Interviewer: The site mixes charged side chains, aromatic rings and polar loops, and any polar group a binder buries there needs a partner to replace water. How can a nanobody match such a surface?

The target is an ArsR family transcriptional regulator from Halobacteria: MSTSETVTSDTSPESGWEPVRELPPSAKLVAKVLEYNGSLTQSQLAEETLLPPRTVRYALSRLEEVGVVESRFSFADARKRIYSLTIE

The starting nanobody is: QVQLQESGGGLVQAGGSLRLSCAASGRTSDLQSVGWFRQAPGKEREFVTAIIWDGDKTNYADSVKGRFTISRDNAKNTAYLQMNSLKPEDTAVYYCAGSTDYTWRREEQYDYWGQGTQVTVSS

Predicted complex (target, then binder):
């Protein structure tokens, strides 16, 4: 049995991403767009992903269920709900 | 409110190096991200790099990866942009920006802006 210690550099930064592996492609895209941009609103996510708004909402729901994404209201504008990755 | 002040701009020959500073004052505990944007004459302002204020995470535009490094000094409430291997295409006014949100590249998510510092790279 080979040891996994010999390839630790390839797996460490992505350990929090495992729950995303089994999610739909739309959720994977939304997560990667958040990684690239930081926090975004649903409308900004629709712009960046080119997905329909309802598809973005579904993707966010799936990501929140597995704990990869969280939302909060923006400090600068409390009418804006923003989403961000919880994983590093 | 947060106030941001850039310094360190100037004229440098291609291939040279320059270090910009962004001093933050006021309610700096509100900052989540600090970044650098630049605007060349006749072009729209573009993202250069950003850092999470209370962490080590950074994000770089592809055009500057490997040449530019962002860092910060908590004791001085200052972010730095080390620019190496400068090219004439790097000529621009460089702006420091701060956000109370976790953000990288979208300038509209940055609430605080400095006045800008000119960087000119001659061939």
């Amino acid at each position: 049995m080979s040891t996994s210690e010999t390839v630790t550099s390839d797996t460490s930064p992505e350990s929090g991403w495992e729950p995303v592996r089994e999610l739909p492609p739309s959720a994977k895209l939304v997560a990667k767009v958040l990684e690239y941009n930081g926090s975004l609103t649903q409308s900004q996510l629709a712009e960046e992903t080119l997905l329909p708004p309802r598809t973005v909402r579904y993707a966010l729901s799936r990501l929140e269920e597995v704990g990869v994404v969280e939302s909060r209201f923006s400090f600068a504008d409390a009418r804006k709900r923003i989403y961000s990755l919880t994983i590093e | 409110q947060v106030q941001l002040q850039e310094s360190g701009g100037g004229l440098v020959q291609a291939g040279g190096s320059l270090r910009l500073s962004c001093a933050a004052s006021g309610r700096t505990s509100d900052l989540q991200s600090v970044g650098w944007f630049r605007q060349a004459p006749g072009k729209e302002r573009e993202f250069v790099t950003a850092i999470i204020w209370d962490g080590d995470k950074t994000n770089y535009a592809d055009s500057v990866k490997g040449r530019f490094t962002i860092s910060r000094d908590n004791a001085k409430n200052t972010a730095y942009l080390q620019m190496n291997s400068l090219k004439p295409e790097d000529t621009a006014v460089y702006y420091c920006a701060g956000s109370t949100d976790y953000t990288w590249r979208r300038e509209e998510q940055y609430d605080y802006w400095g006045q800008g510092t000119q960087v000119t790279v001659s061939s």

Designer: We can follow it step by step, comparing each variant with the incumbent, the best design so far. All structures and binding effects here are computed, not measured. Numbering runs sequentially along each chain, without an antibody scheme, and substitutions are always in the binder.

Interviewer: What does p.Asp101Glu do in CDR3?

Designer: Predicted binding is essentially unchanged. Neither version docks convincingly, so there are no contacts to interpret, and the starting design stays.

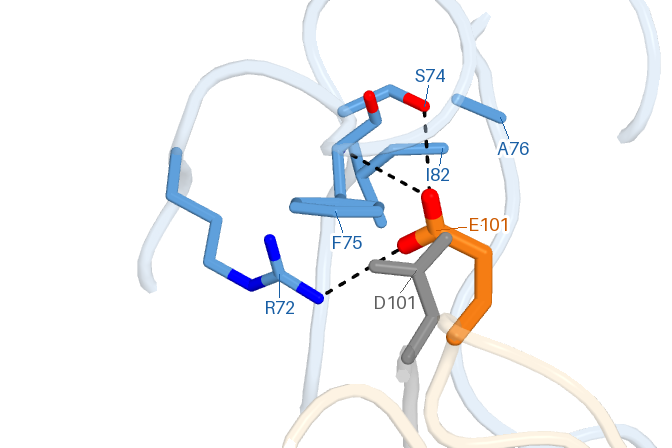
The p.Asp101Glu substitution near target Arg72 and Ser74, with the old side chain gray, the new one orange and target residues blue. The close-ups each come from a single predicted structure, whose polar contacts are dashed; some don't hold up in repeat predictions, and the text doesn't count them.

Interviewer: And p.Asp101Asn with p.Trp104Leu?

Designer: The pair underperforms in silico. It removes a charge and a large ring from CDR3, but with no reliable complex on either side, the cause is unclear.

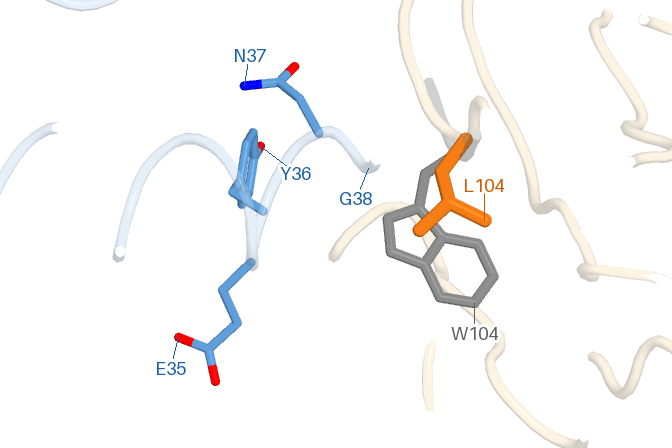
The p.Trp104Leu substitution with target Tyr36 and Asn37.

Interviewer: What about p.Gln109Asn, also in CDR3?

Designer: Computed binding goes up sharply, and this becomes the incumbent. A credible complex appears, with Asn109 hydrogen-bonding to the target's Ser39 backbone and to Gln44. Asparagine keeps the amide but is one carbon shorter, which probably fits it between that loop and helix.

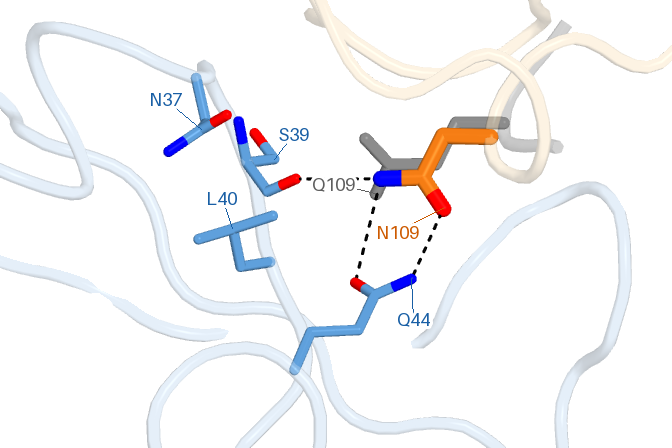
The p.Gln109Asn substitution with target Ser39 and Gln44.

Interviewer: How does p.Arg105Ile fare?

Designer: It is predicted to bind far more weakly. Arg105 lies against the target's Tyr36 and hydrogen-bonds to both its side chain and backbone. Isoleucine's side chain cannot make those bonds, which may be why the model loses a definite placement.

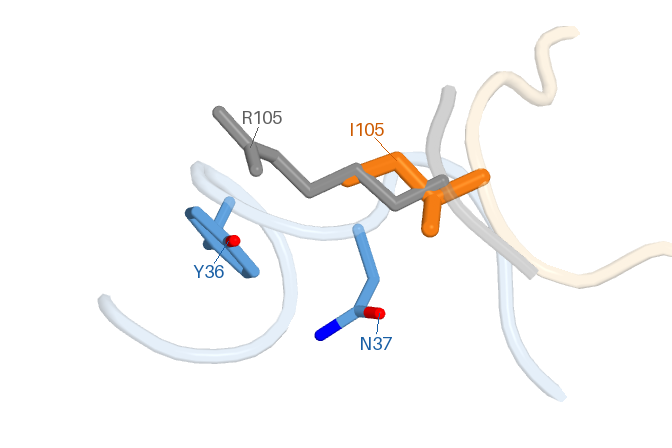
The p.Arg105Ile substitution with target Tyr36 and Asn37.

Interviewer: Take p.Asp101Val, p.Trp104Arg and p.Asn109Arg together.

Designer: Predicted binding is much weaker, and the docking becomes uncertain. In the incumbent, Asp101 forms a salt bridge with target Arg72, while Trp104 rests on target Asn37 and pairs with its backbone. Both residues change along with Asn109, so the loss cannot be assigned to one.

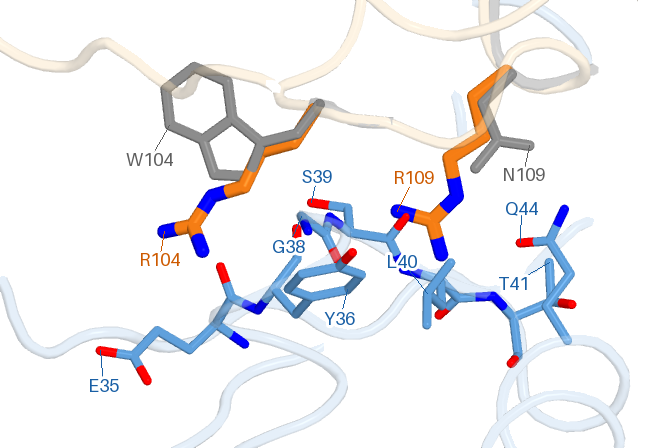
The p.Trp104Arg and p.Asn109Arg substitutions laid onto the earlier design's pose, near target Tyr36, Ser39 and Gln44.

Interviewer: And p.Asp101Tyr alone?

Designer: Computed binding goes down. Like aspartate, tyrosine hydrogen-bonds to target Ser74 and touches Ile82, but the salt bridge to Arg72 is gone. That suggests the negative charge contributes.

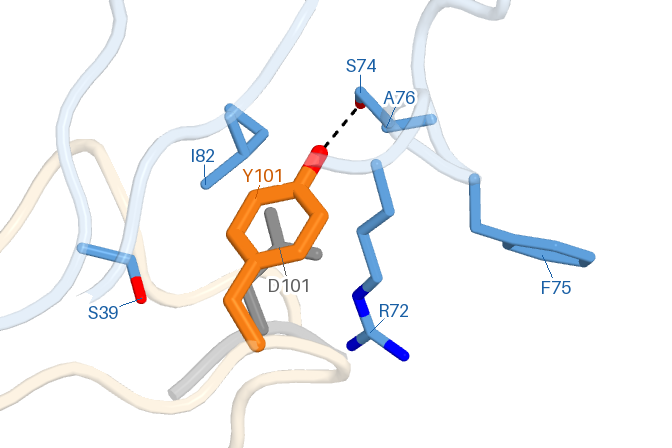
The p.Asp101Tyr substitution with target Arg72, Ser74 and Ile82.

Interviewer: What follows from p.Tyr102Val, p.Arg106Gln and p.Asp111Gln?

Designer: They underperform badly in silico, leaving no dependable complex. In the incumbent, Tyr102 bonds through its backbone to target Ser39, Asp111 only grazes Ala76, and Arg106 forms salt bridges with Glu47 and Glu48. Neutral glutamine cannot replace that charge pairing, a plausible cause, though it is not isolated.

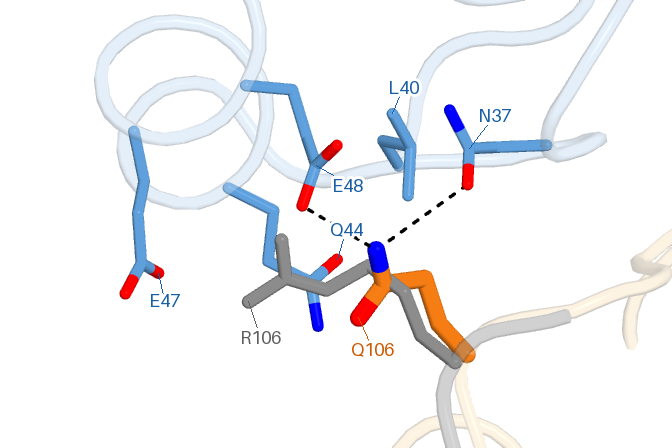
The p.Arg106Gln substitution with target Gln44, Glu47 and Glu48.

Interviewer: What of p.Lys57Arg and p.Asn59Gln in CDR2, with p.Tyr102Leu?

Designer: This variant is predicted to bind more tightly, and all three carry forward. Arg57 packs against target Glu88, which lysine only brushed. The longer Gln59 hydrogen-bonds to the backbone of Glu35 and Tyr36, where asparagine hardly made contact. Leu102 preserves the backbone bonds to Ser39. Extra reach in CDR2 may help, but the credit is shared.

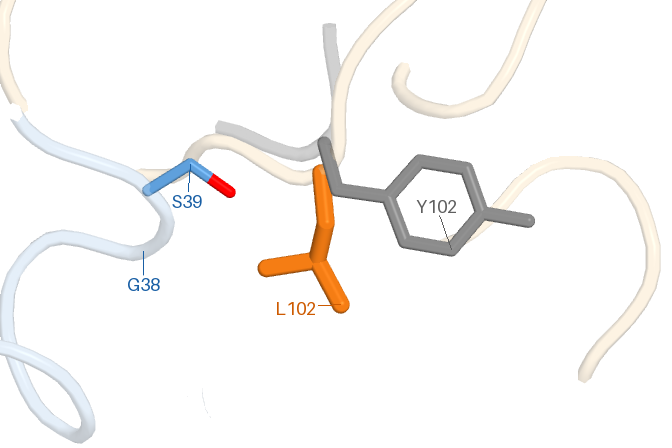
The p.Tyr102Leu substitution with target Gly38 and Ser39.

Interviewer: Now p.Arg57Tyr, p.Leu102Phe and p.Arg106Tyr?

Designer: Computed binding goes down steeply, with no trustworthy placement. The arginines that meet target Glu88, Glu47 and Glu48 both become neutral, which could explain it. The effect of Phe102 cannot be separated from theirs.

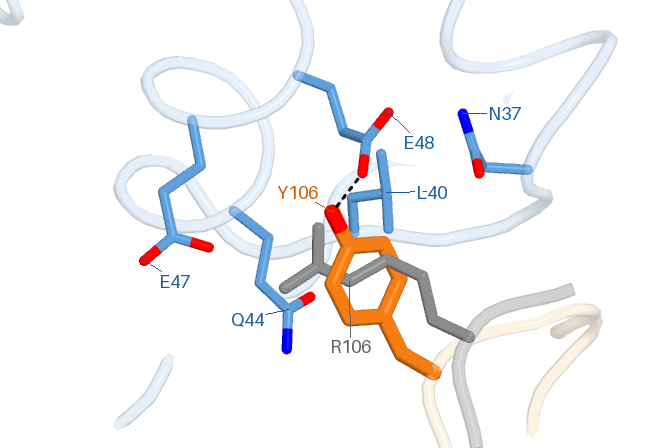
The p.Arg106Tyr substitution with target Gln44, Glu47 and Glu48.

Interviewer: How about p.Gln59His with p.Asp101Lys?

Designer: Predicted binding is far weaker, and the complex is unresolved. Histidine may miss the target backbone that Gln59 reaches. Asp101 only packs against Ile82 in this incumbent, but lysine might still be repelled by the target's nearby Arg72.

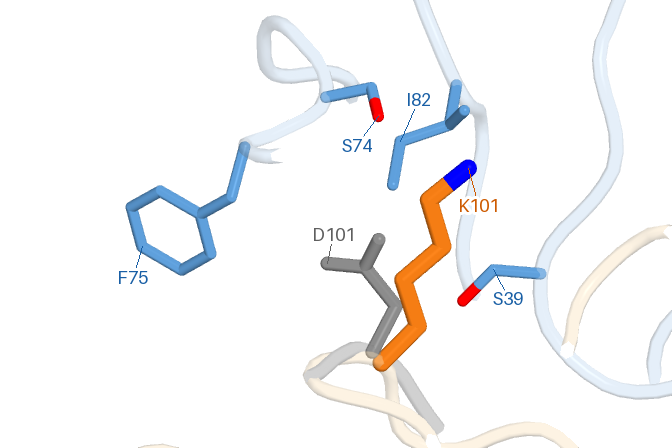
The p.Asp101Lys substitution laid onto the earlier design's pose, near target Ser74, Phe75 and Ile82.

Interviewer: And p.Gln59Asn, p.Asp101Glu and p.Asn109Arg?

Designer: The trio is predicted to bind much more weakly and docks unreliably. It shortens residue 59, lengthens the acid beside target Ile82, and puts a long cation where Asn109 meets Ser39 and Gln44. Any of these could spoil the fit.

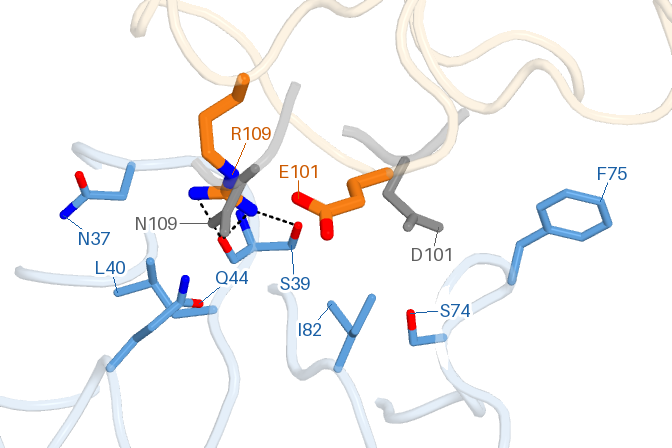
The p.Asn109Arg and p.Asp101Glu substitutions with target Ser39, Gln44 and Ile82.

Interviewer: What happens with p.Thr100Val and p.Arg105Lys?

Designer: Computed binding goes down a long way, and no clear arrangement remains. Thr100 touches target Phe75, and valine keeps its shape but lacks the hydroxyl. Lysine keeps the charge of Arg105 but lacks its flat guanidinium group. Given the isoleucine result, I suspect target Tyr36 favors arginine specifically, though valine may contribute.

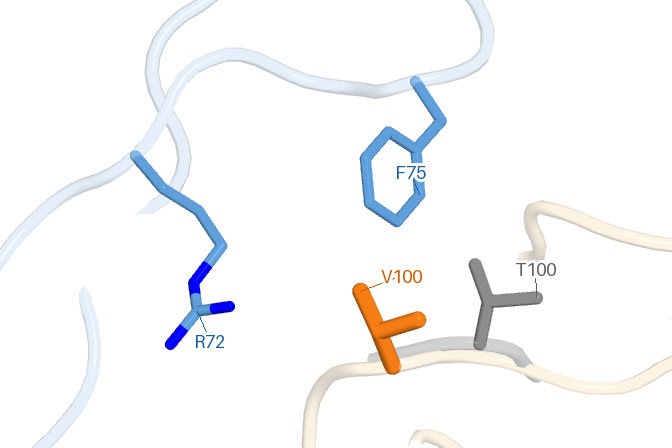
The p.Thr100Val substitution with target Arg72 and Phe75.

Interviewer: Consider p.Gln59Asn, p.Leu102Tyr and p.Asn109Arg.

Designer: That set strongly underperforms in silico, without a convincing complex. Asn59 and Tyr102 both occur in an earlier incumbent that docks well, so suspicion falls on Arg109, probably too long for the space by target Ser39 and Gln44. It never appears alone, however.

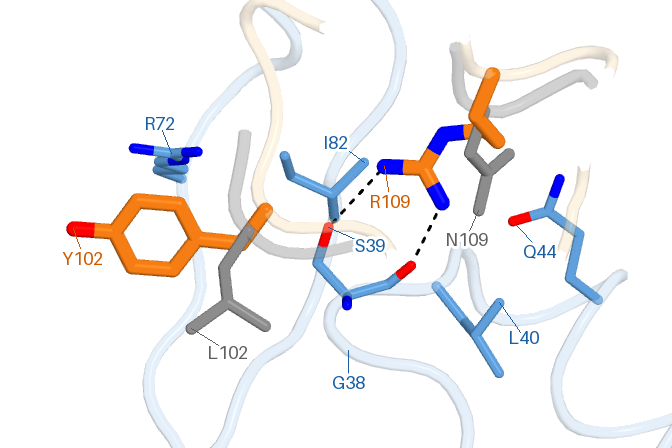
The p.Leu102Tyr and p.Asn109Arg substitutions with target Gly38, Ser39 and Gln44.

Interviewer: What does p.Glu108Asp do in CDR3?

Designer: Predicted binding is stronger, making it the incumbent. Glu108 sits close to the target's Glu47, like charge against like. The shorter aspartate hydrogen-bonds to Gln44 instead, apparently trading repulsion for a useful contact.

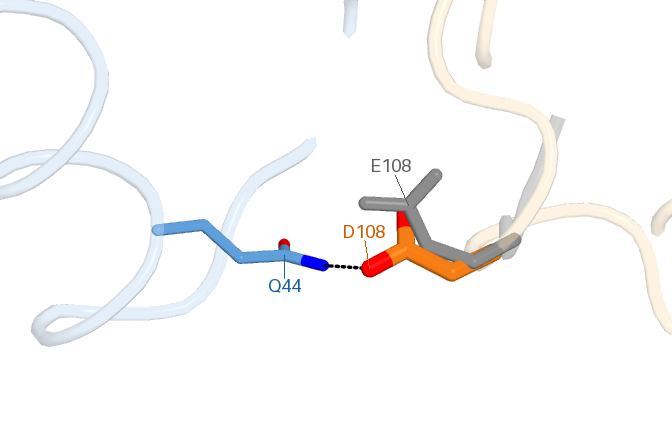
The p.Glu108Asp substitution with target Gln44.

Interviewer: And p.Asp30Ile in CDR1 with p.Asp108Pro?

Designer: They are predicted to bind more weakly. Ile30 touches target Phe75 just as aspartate does, while Pro108 gives up the Gln44 bond and makes no lasting contact. Gln59 also loses its bond to the Tyr36 backbone. Proline may constrain the loop unfavorably, but either substitution could be responsible.

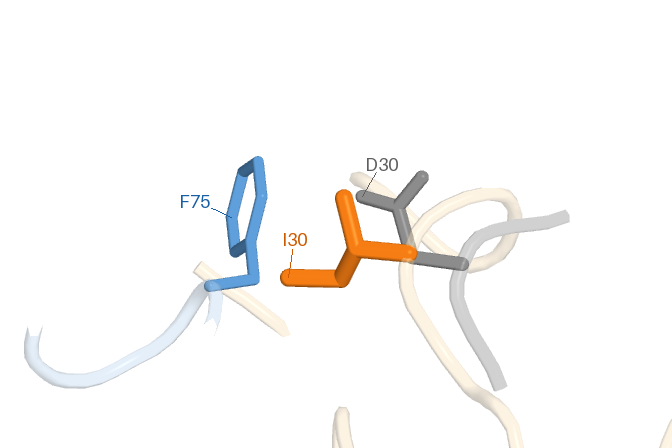
The p.Asp30Ile substitution with target Phe75.

Interviewer: What about p.Thr100Tyr with p.Leu102Phe?

Designer: The pair outperforms the incumbent in silico and is kept. Tyr100 takes over the packing against target Phe75. Phe102 retains the backbone bonds to Ser39 and adds contact with Gly38, where the absence of a side chain can leave room for a ring. Asp101 gains packing against Ser74 and Phe75 and a bond to the Phe75 backbone, though Gln59 loses its Tyr36 bond. The rings may seat CDR3 more snugly, but neither earns the credit alone.

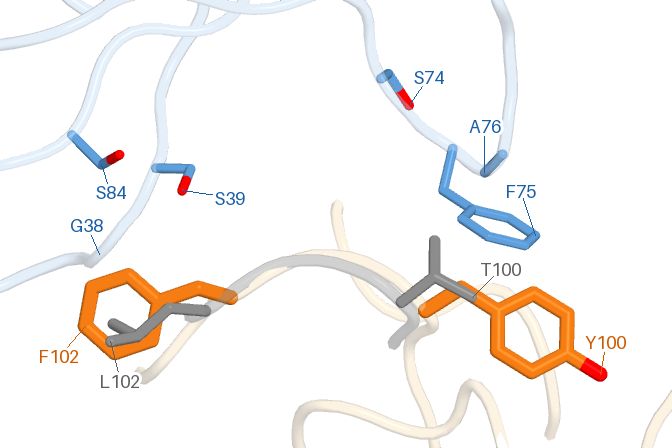
The p.Leu102Phe and p.Thr100Tyr substitutions with target Gly38, Ser39 and Phe75.

Interviewer: Which design is best overall?

Designer: That last one, which is predicted to bind far more tightly than the start, with a confidently modelled interface. Its net substitutions are p.Lys57Arg, p.Asn59Gln, p.Thr100Tyr, p.Tyr102Phe, p.Glu108Asp and p.Gln109Asn.

Its sequence is: QVQLQESGGGLVQAGGSLRLSCAASGRTSDLQSVGWFRQAPGKEREFVTAIIWDGDRTQYADSVKGRFTISRDNAKNTAYLQMNSLKPEDTAVYYCAGSYDFTWRREDNYDYWGQGTQVTVSS

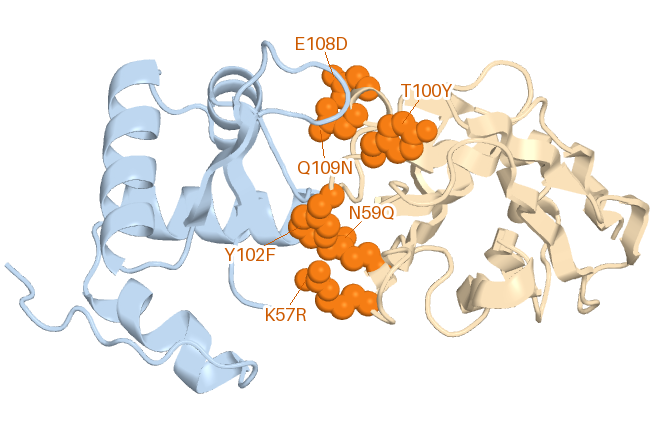
The final complex, with the target pale blue, the binder pale orange and side chains that differ from the start as orange spheres.

Interviewer: So what does this target want from a binder?

Designer: The predictions favor an interface carried by CDR3. The clearest preferences are a short amide at 109 for target Ser39 and Gln44, arginine at 105 against Tyr36, and aspartate at 101 for Arg72 and Ser74.

With less certainty, because they change only in combinations, they favor arginine at 106 for Glu47 and Glu48, rings at 100 and 102 against Phe75 and Gly38, tryptophan at 104 on Asn37, and glutamine at 59 reaching the Glu35 backbone. Backbone pairing from binder residues 102 and 104 to target Ser39 and Asn37 is worth preserving. Aspartate is preferred at 108, although its Gln44 bond does not persist in the final model.

The predictions argue against a long acid near target Glu47, longer side chains at 109, and removing the charges that face Arg72 or the acidic helix. Side-chain length deserves as much attention as charge, since a single carbon at 108 or 109 changes the computed binding.